Client: What are we starting from, and how does it sit?

Consultant: The target is a restriction endonuclease from Cellvibrionales, possibly just one domain of it.

Target sequence: MGFSREKNLIIYIQDSYKSSPEWRKVKVIINKFAEFLSDSKVEKQIAELHVPGASSQKIEGVITPFAEMLGFSSQANDLFRKYKVTKLRPDYYLKLSKTGIIIEVERGQTSQNNAALKDLWKVHICEEAHYLFLFVPMELKQNKTNPNKIGGKPFNETVNRLSTFFEKENYTNVRGLAIFGY

Starting 72-residue minibinder: NRSLEKLREMFREMIDEIRSDSDFDREDKVLFKEFIKDFGKNIAKKGGNSEDFKKFFKDEAEELDELLRKDD

Modelled complex:
């Protein structure tokens, strides 16, 4: 499946961080993930795995080697220890000097399943990370049982749902958000 | 203020979804409660908004606490 990189990446950054050295480092990492996703071998791997009923863990299998090469950990179990909630471990975490980046890979649950909101809320309360990278499908493939049904567009839905947190007079602790469409 | 009304509407919609949507389990509600508490502190820190807006967040947090106690 081919689509433009410009059409499959949306970046939000709060004004007060746009000129920071911290943001400069985060931008380099965003660009590396954008280049990774544009690789024709990666596009083919994802296209073969992104089928009805497939789990996010299959997509994670494509992302994990690259994320680990950049220094992300898939085993950051203690970021949310002070909260008595068991489901908050991120898919990937990279520690920066005074902050970090959390990566979440979603299969593109619709906005009514609210996965992207929960990911934003997790980063908002996280003391160790203020940057979120979300990987969501550009489109959901049609259901084989009902092939005429139009699939969802998780990338667009995620952008619409989360953009409000980055409008003027926002109050989120999330300093930057990159939404990658696959 | 238009931006504040937009923000208030967004939070009202999220709270309504959490009360009515079966996709939000108990841990999701705890996560949202922690989020809205911290978000409200940021509003207060940055010069505060109207007392009505502060009361809105306080009342919603109390309702979420009550809801979580009933689910125990």
């Amino acid at each position: 499946m081919g689509f433009s990189r410009e059409k499959n990446l949306i970046i939000y950054i709060q004004d007060s961080y746009k000129s920071s050295p911290e943001w400069r480092k985060v931008k380099v990492i965003i660009n590396k993930f954008a280049e990774f996703l544009s690789d024709s071998k990666v596009e083919k791997q994802i296209a073969e795995l992104h089928v009805p009923g497939a789990s996010s863990q299959k997509i994670e299998g494509v992302i994990t080697p690259f994320a680990e090469m950049l220094g992300f950990s898939s085993q950051a179990n203690d970021l949310f220890r002070k909260y008595k909630v068991t489901k908050l471990r991120p898919d990937y975490y990279l520690k920066l000097s005074k902050t970090g980046i959390i990566i979440e890979v979603e299969r593109g649950q619709t906005s009514q399943n609210n996965a992207a909101l929960k990911d934003l809320w997790k980063v908002h309360i996280c003391e160790e990370a203020h940057y979120l990278f979300l990987f969501v499908p550009m489109e959901l493939k049609q259901n084989k049982t009902n092939p005429n049904k139009i699939g969802g567009k998780p990338f667009n839905e995620t952008v619409n749902r989360l953009s409000t947190f980055f409008e003027k007079e926002n109050y989120t602790n999330v300093r930057g958000l990159a939404i990658f469409g696959y | 203020n238009r931006s504040l009304e937009k923000l208030r509407e967004m939070f009202r919609e999220m709270i309504d979804e959490i009360r009515s949507d079966s996709d939000f389990d108990r841990e999701d509600k705890v996560l949202f409660k922690e989020f809205i508490k911290d978000f409200g502190k940021n509003i207060a820190k940055k010069g505060g908004n109207s007392e009505d807006f502060k009361k809105f967040f306080k009342d919603e947090a109390e309702e979420l606490d009550e809801l979580l106690r009933k689910d125990d």

All structures and outcomes here are computed, not measured. The binder lays two helices against the target. Its M10, M14, L31, F32 and F35 cover a hydrophobic patch around target W121 and F165, while F39, I43 and K46 gather around target Y171. Binder E27 hydrogen-bonds to the target's T86–K87 loop, and D38 and N42 to target N173. Every residue I mention above position 72 is the target's. Each mutant is compared with the incumbent, the best design so far.

Client: Should D25I, E34K and F35V be considered a downgrade from the starting design?

Consultant: Yes, a predicted downgrade. Valine still touches target W121 and H124 but falls short of F165, and I25 gives up the salt bridge to target K87. K34 keeps its neighbours, while binder D38 loses its hydrogen bonds. Any of these could contribute.

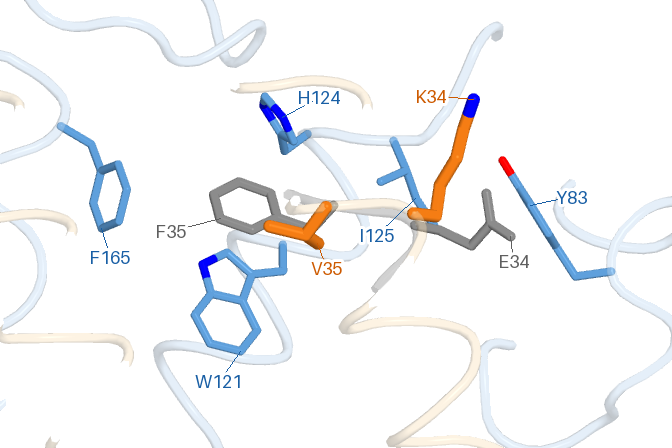
F35V and E34K near target Y83, W121, H124, I125 and F165, with old side chains gray, new ones orange and target residues blue. These views use one predicted model apiece and draw its polar contacts as dashes; a bond that most other predictions lack is treated as absent in the text.

Client: Would S3Q and K46I help or hurt the interaction?

Consultant: They are predicted to help. Serine only grazes the target, whereas the longer glutamine hydrogen-bonds to the backbone of T164, F165 and E169. I46 keeps the contact with target Y171 and adds E169. Both plausibly secure this end of the interface, and this mutant becomes the incumbent.

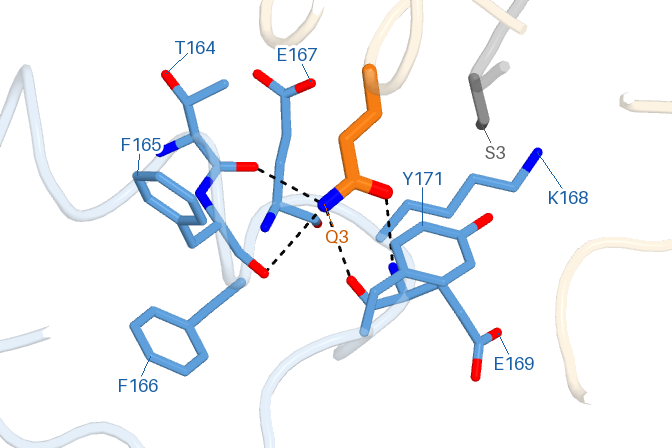
S3Q beside target T164 through E169 and Y171.

Client: Following K6R, M14G and E17Q, how does the binder compare?

Consultant: It is expected to bind worse. R6 preserves the salt bridge to target E167, and Q17 the hydrogen bond to N114. Glycine is the likeliest cause: it removes methionine's packing against target L117 and W121, and tends to destabilize helices.

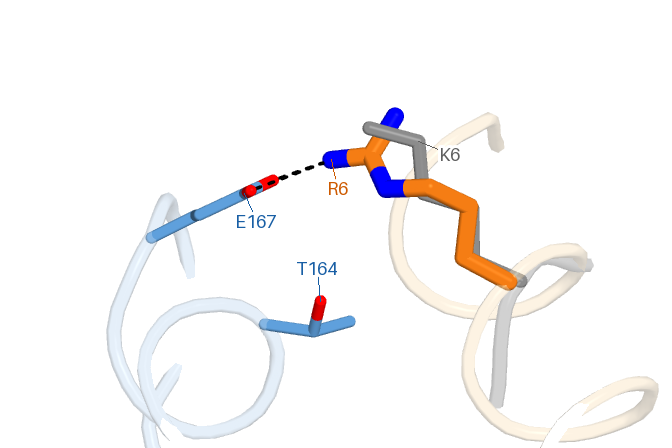
K6R with target T164 and E167.

Client: Do V30I, E34D and G47D undermine what the incumbent does well?

Consultant: No, the mutant keeps pace in the predictions. I30 rests on target V85 as valine does. The shorter D34 keeps Y83 but loses I125, while D47 adds a hydrogen bond to Y171. With no net gain, the incumbent stays.

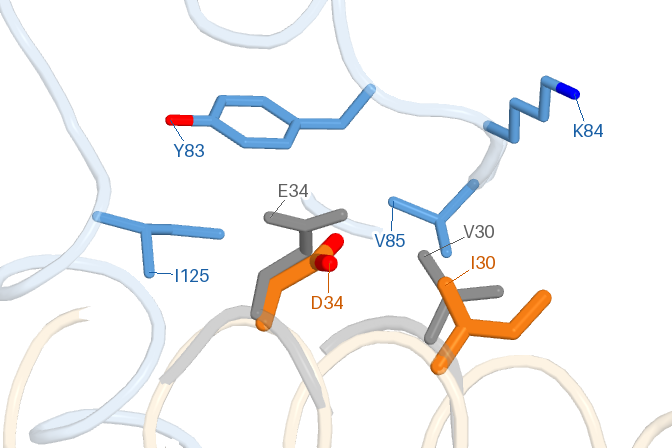
E34D and V30I near target Y83, K84, V85 and I125.

Client: Do D23L, E34M and N42F reduce binding?

Consultant: Yes, predicted binding falls. Phenylalanine lies against target H124 and Y171 through N173, but cannot make asparagine's hydrogen bonds to N173 and the Y171 backbone, which may be the cost. M34 trades target I125 for W121, and L23 finds no lasting partner.

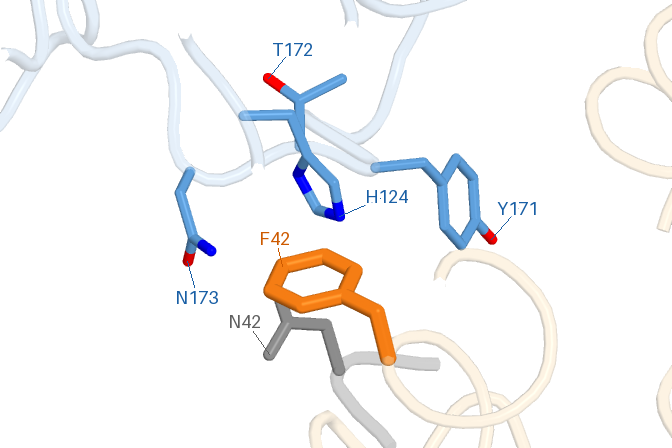
N42F among target H124, Y171, T172 and N173.

Client: Is the mutant with Q3E, F35W and D38H a downgrade?

Consultant: Yes, a large one in the predictions. Glutamate cannot donate hydrogen bonds as glutamine does, and position 3 loses its hold on the target backbone. Nearby target E167 and E169 may also repel it. H38 keeps the bond to N173 but not to H124. W35 retains phenylalanine's partners, so the effect of its bulk is unclear.

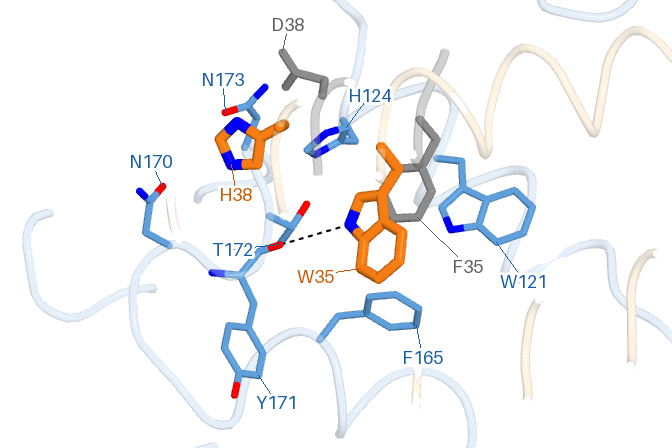
F35W and D38H with target W121, H124, F165 and N170 through N173.

Client: Would E17N and D21N help or hurt?

Consultant: Neither, really, as modelled. N17 drops the hydrogen bond to target N114, and position 21 stays clear of the target either way. That bond appears dispensable, and the incumbent is unchanged.

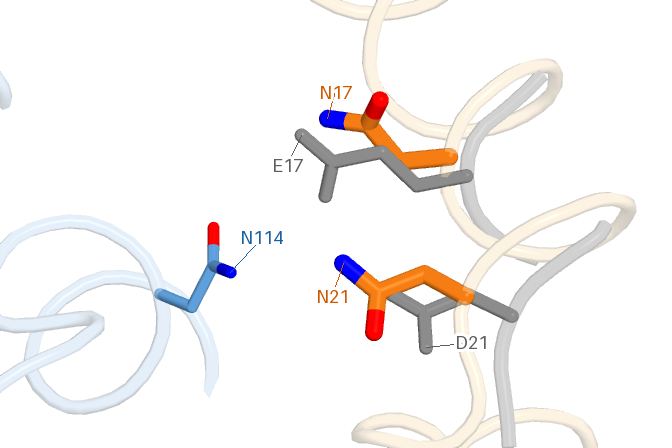
E17N and D21N with target N114.

Client: How does the binder compare after F24A, V30K and E34I?

Consultant: It is predicted to bind comparably. Alanine gives up the ring's packing on target N114 and K118, K30 adds a hydrogen bond to the K84 backbone, and I34 keeps Y83 and I125. Either these positions are forgiving or the changes offset each other. We keep the incumbent.

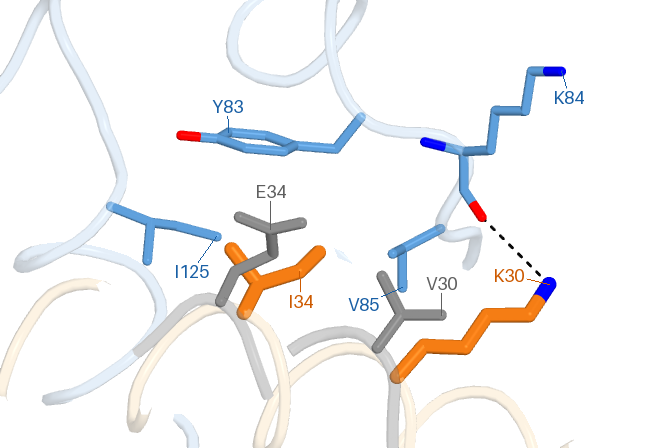
E34I and V30K beside target Y83, K84, V85 and I125.

Client: Do Q3M, D28Q and E34H undermine the incumbent's strengths?

Consultant: Yes, according to the predictions. Methionine touches target Y171 but cannot replace glutamine's hydrogen bonds to the backbone. Neutral Q28 gives up the salt bridge to target K118 and rests on L88, while H34 loses I125. The missing polar contacts are a plausible explanation.

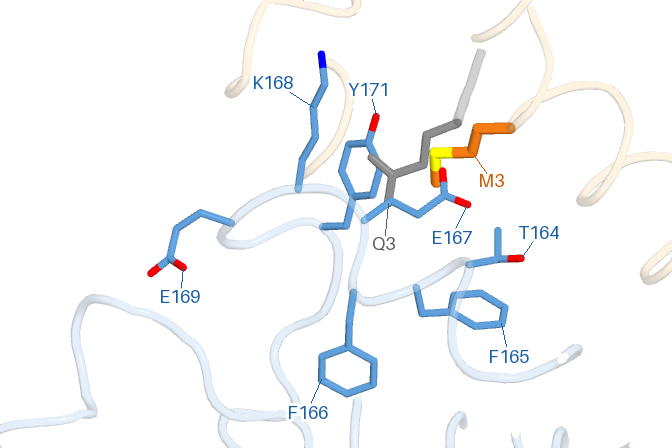
Q3M near target T164 through E169 and Y171.

Client: Do M14K, L31F and F32V reduce binding?

Consultant: Yes, predicted binding drops sharply, and the binder has no reliable placement from which to read new contacts. In the incumbent, all three positions touch target W121, with L31 also nestled among L88, K118, K122 and I125. A charge at 14 or a bulky ring at 31 could disrupt that patch, but I cannot single out an edit.

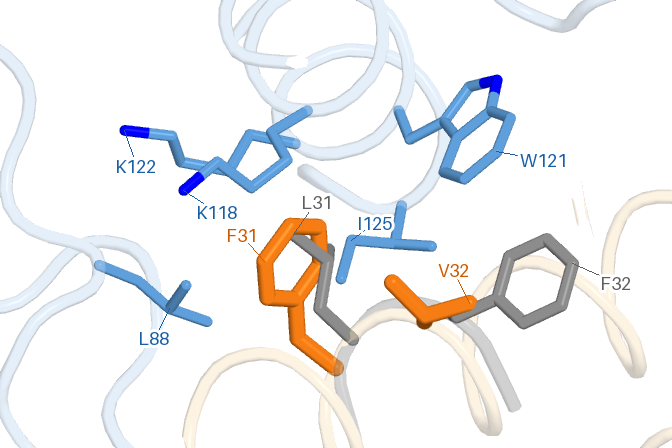
L31F and F32V with target L88, K118, W121, K122 and I125.

Client: Should Q3S, F24H and I46E count as a downgrade?

Consultant: Yes, a computed downgrade. Returning to serine forfeits the backbone hydrogen bonds, leaving contact with target E167. H24 loses N114 and K118. E46 keeps Y171 but loses E169, perhaps through repulsion between like charges.

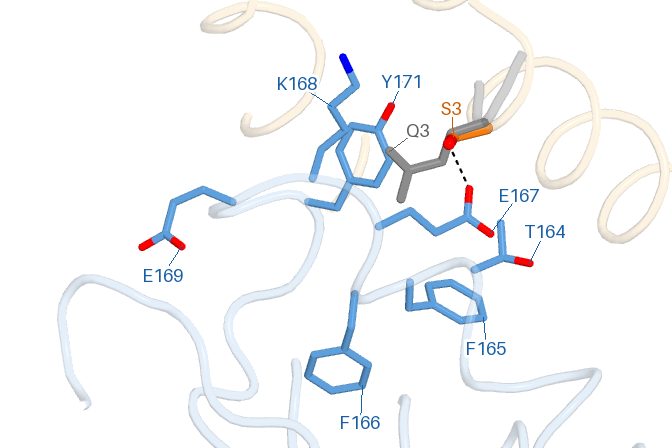
Q3S alongside target T164 through E169 and Y171.

Client: Would E17N, F32V and I43V help or hurt?

Consultant: They help in the predictions, and this mutant becomes the incumbent. N17 again loses target N114, while the smaller V32 and V43 keep W121 and Y171 respectively. Binder F11 now reaches W121 too, possibly using room freed at 32. Since E17N makes little difference alongside D21N, the valines are the likelier source of the gain. Evidently F32V need not spoil the fit.

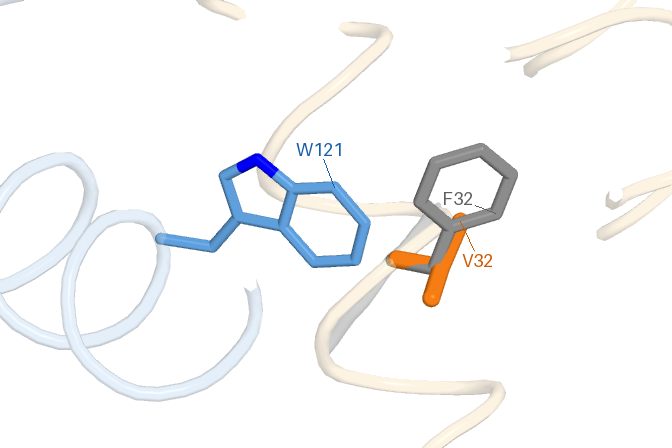
F32V against target W121.

Client: Following K6R, E27M and D38E, how does the binder compare?

Consultant: It is expected to bind far worse. Methionine stays against target V85 and K87 but loses glutamate's hydrogen bonds to T86 and the loop backbone. E38 keeps the charge yet loses the bonds to H124 and N173, suggesting that length matters there. R6 still pairs with E167 but leaves T164.

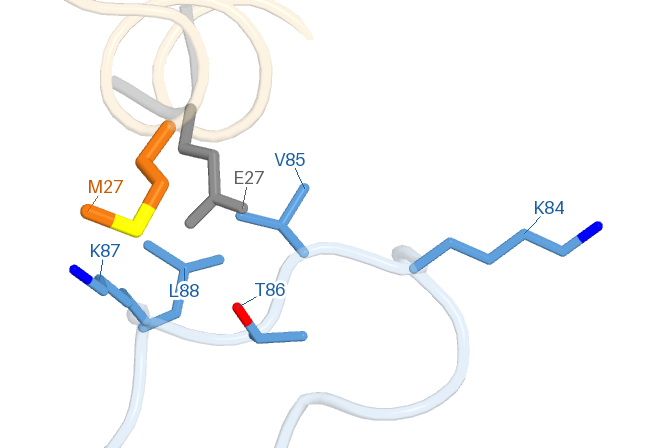
E27M at the target loop from K84 to L88.

Client: Do D38S, F39L and E62D undermine what the incumbent does well?

Consultant: Yes, severely, as modelled. S38 retains hydrogen bonds to target H124 and N173, but lacks aspartate's charge and its packing on H124. L39 loses F165 and T172, so the aromatic ring may be needed to fill that space. Position 62 has no lasting target contact before or after.

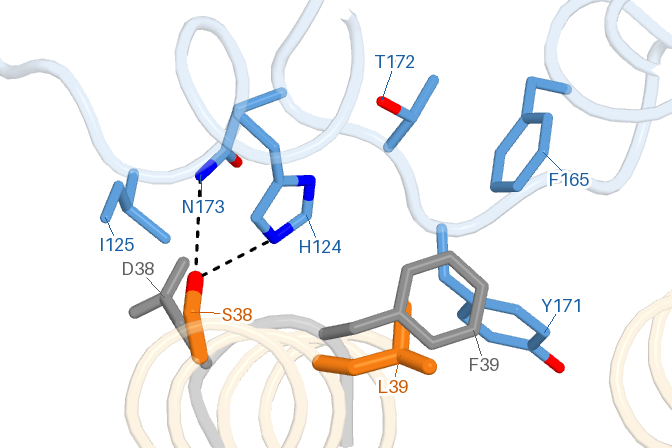
F39L and D38S amid target H124, I125, F165 and Y171 through N173.

Client: Do Q3T, E27N and N42R reduce binding?

Consultant: Yes, predicted binding is much weaker. T3 and N27 both lose their hydrogen bonds to the target, probably because these side chains are too short. R42 keeps the bond to N173 but not to the Y171 backbone. Widely separated polar anchors thus suffer together.

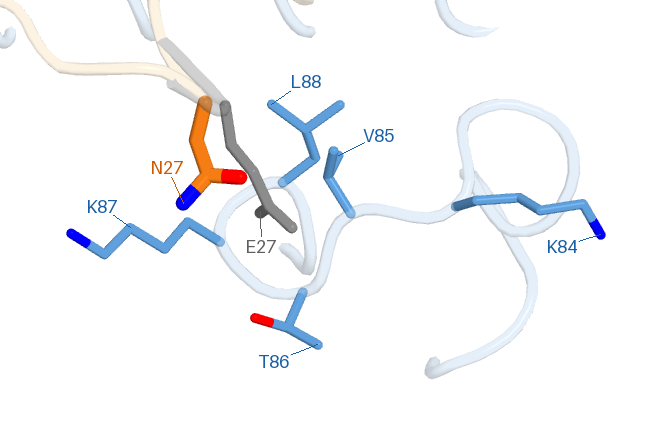
E27N next to target K84 through L88.

Client: Is the mutant with F24Y, E34K and I46V a downgrade?

Consultant: Yes, a large predicted downgrade. Y24 exchanges packing on target N114 and K118 for a hydrogen bond to N114, and V46 no longer reaches E169. K34 keeps Y83 and I125, though its charge may suit this lysine-rich surface poorly. Binder N42 also loses its bond to N173. The contacts do not fully explain so large a drop.

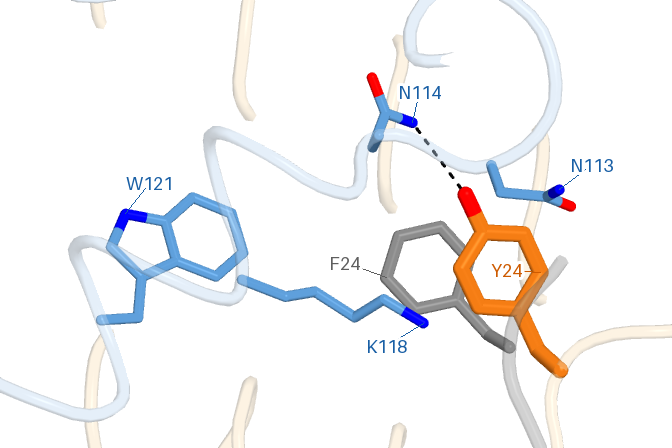
F24Y near target N113, N114, K118 and W121.

Client: Which design is best overall?

Consultant: The one carrying S3Q and K46I, followed by E17N, F32V and I43V. It is predicted to bind far better than the start, with a confidently modelled interface.

Final sequence: NRQLEKLREMFREMIDNIRSDSDFDREDKVLVKEFIKDFGKNVAKIGGNSEDFKKFFKDEAEELDELLRKDD

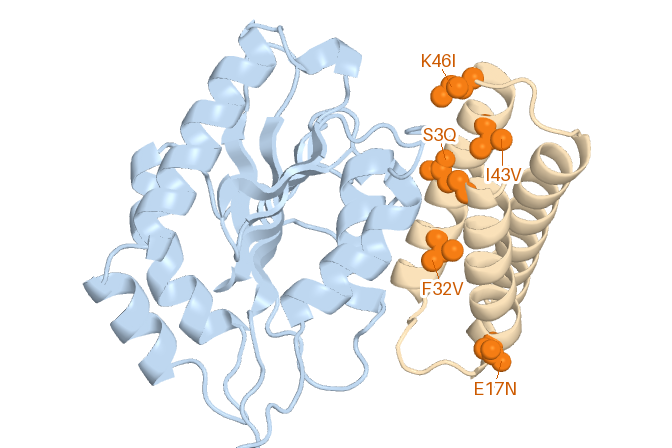
The whole final complex, with the target pale blue, the binder pale orange and side chains that differ from the start as orange spheres.

Client: What does this target want from a binder?

Consultant: The predictions favor a hydrophobic centre held by well-fitted polar side chains, though edits come in groups, so individual roles are inferred. Binder M14, L31 and F35 cover target W121, with F11 joining in and a small valine sufficing at 32. An aromatic F39 spans target H124, F165 and Y171, while V43 and I46 give Y171 aliphatic partners.

Around that centre, they favor glutamine at 3 for the target backbone near F165, glutamate at 27 for the T86–K87 loop, aspartate at 38 for H124 and N173, and asparagine at 42 for Y171 and N173. Every mutant replacing one of these fares worse. Acidic residues at 25 and 28 suit target K87 and K118.

Positions 17, 21 and 30 look tolerant, and 34 accepts aspartate or isoleucine in the combinations tried. The predictions argue against glycine or lysine at 14, lysine at 34, resizing the side chains at 31, 35 and 39, and trading the anchoring hydrogen bonds for hydrophobic bulk.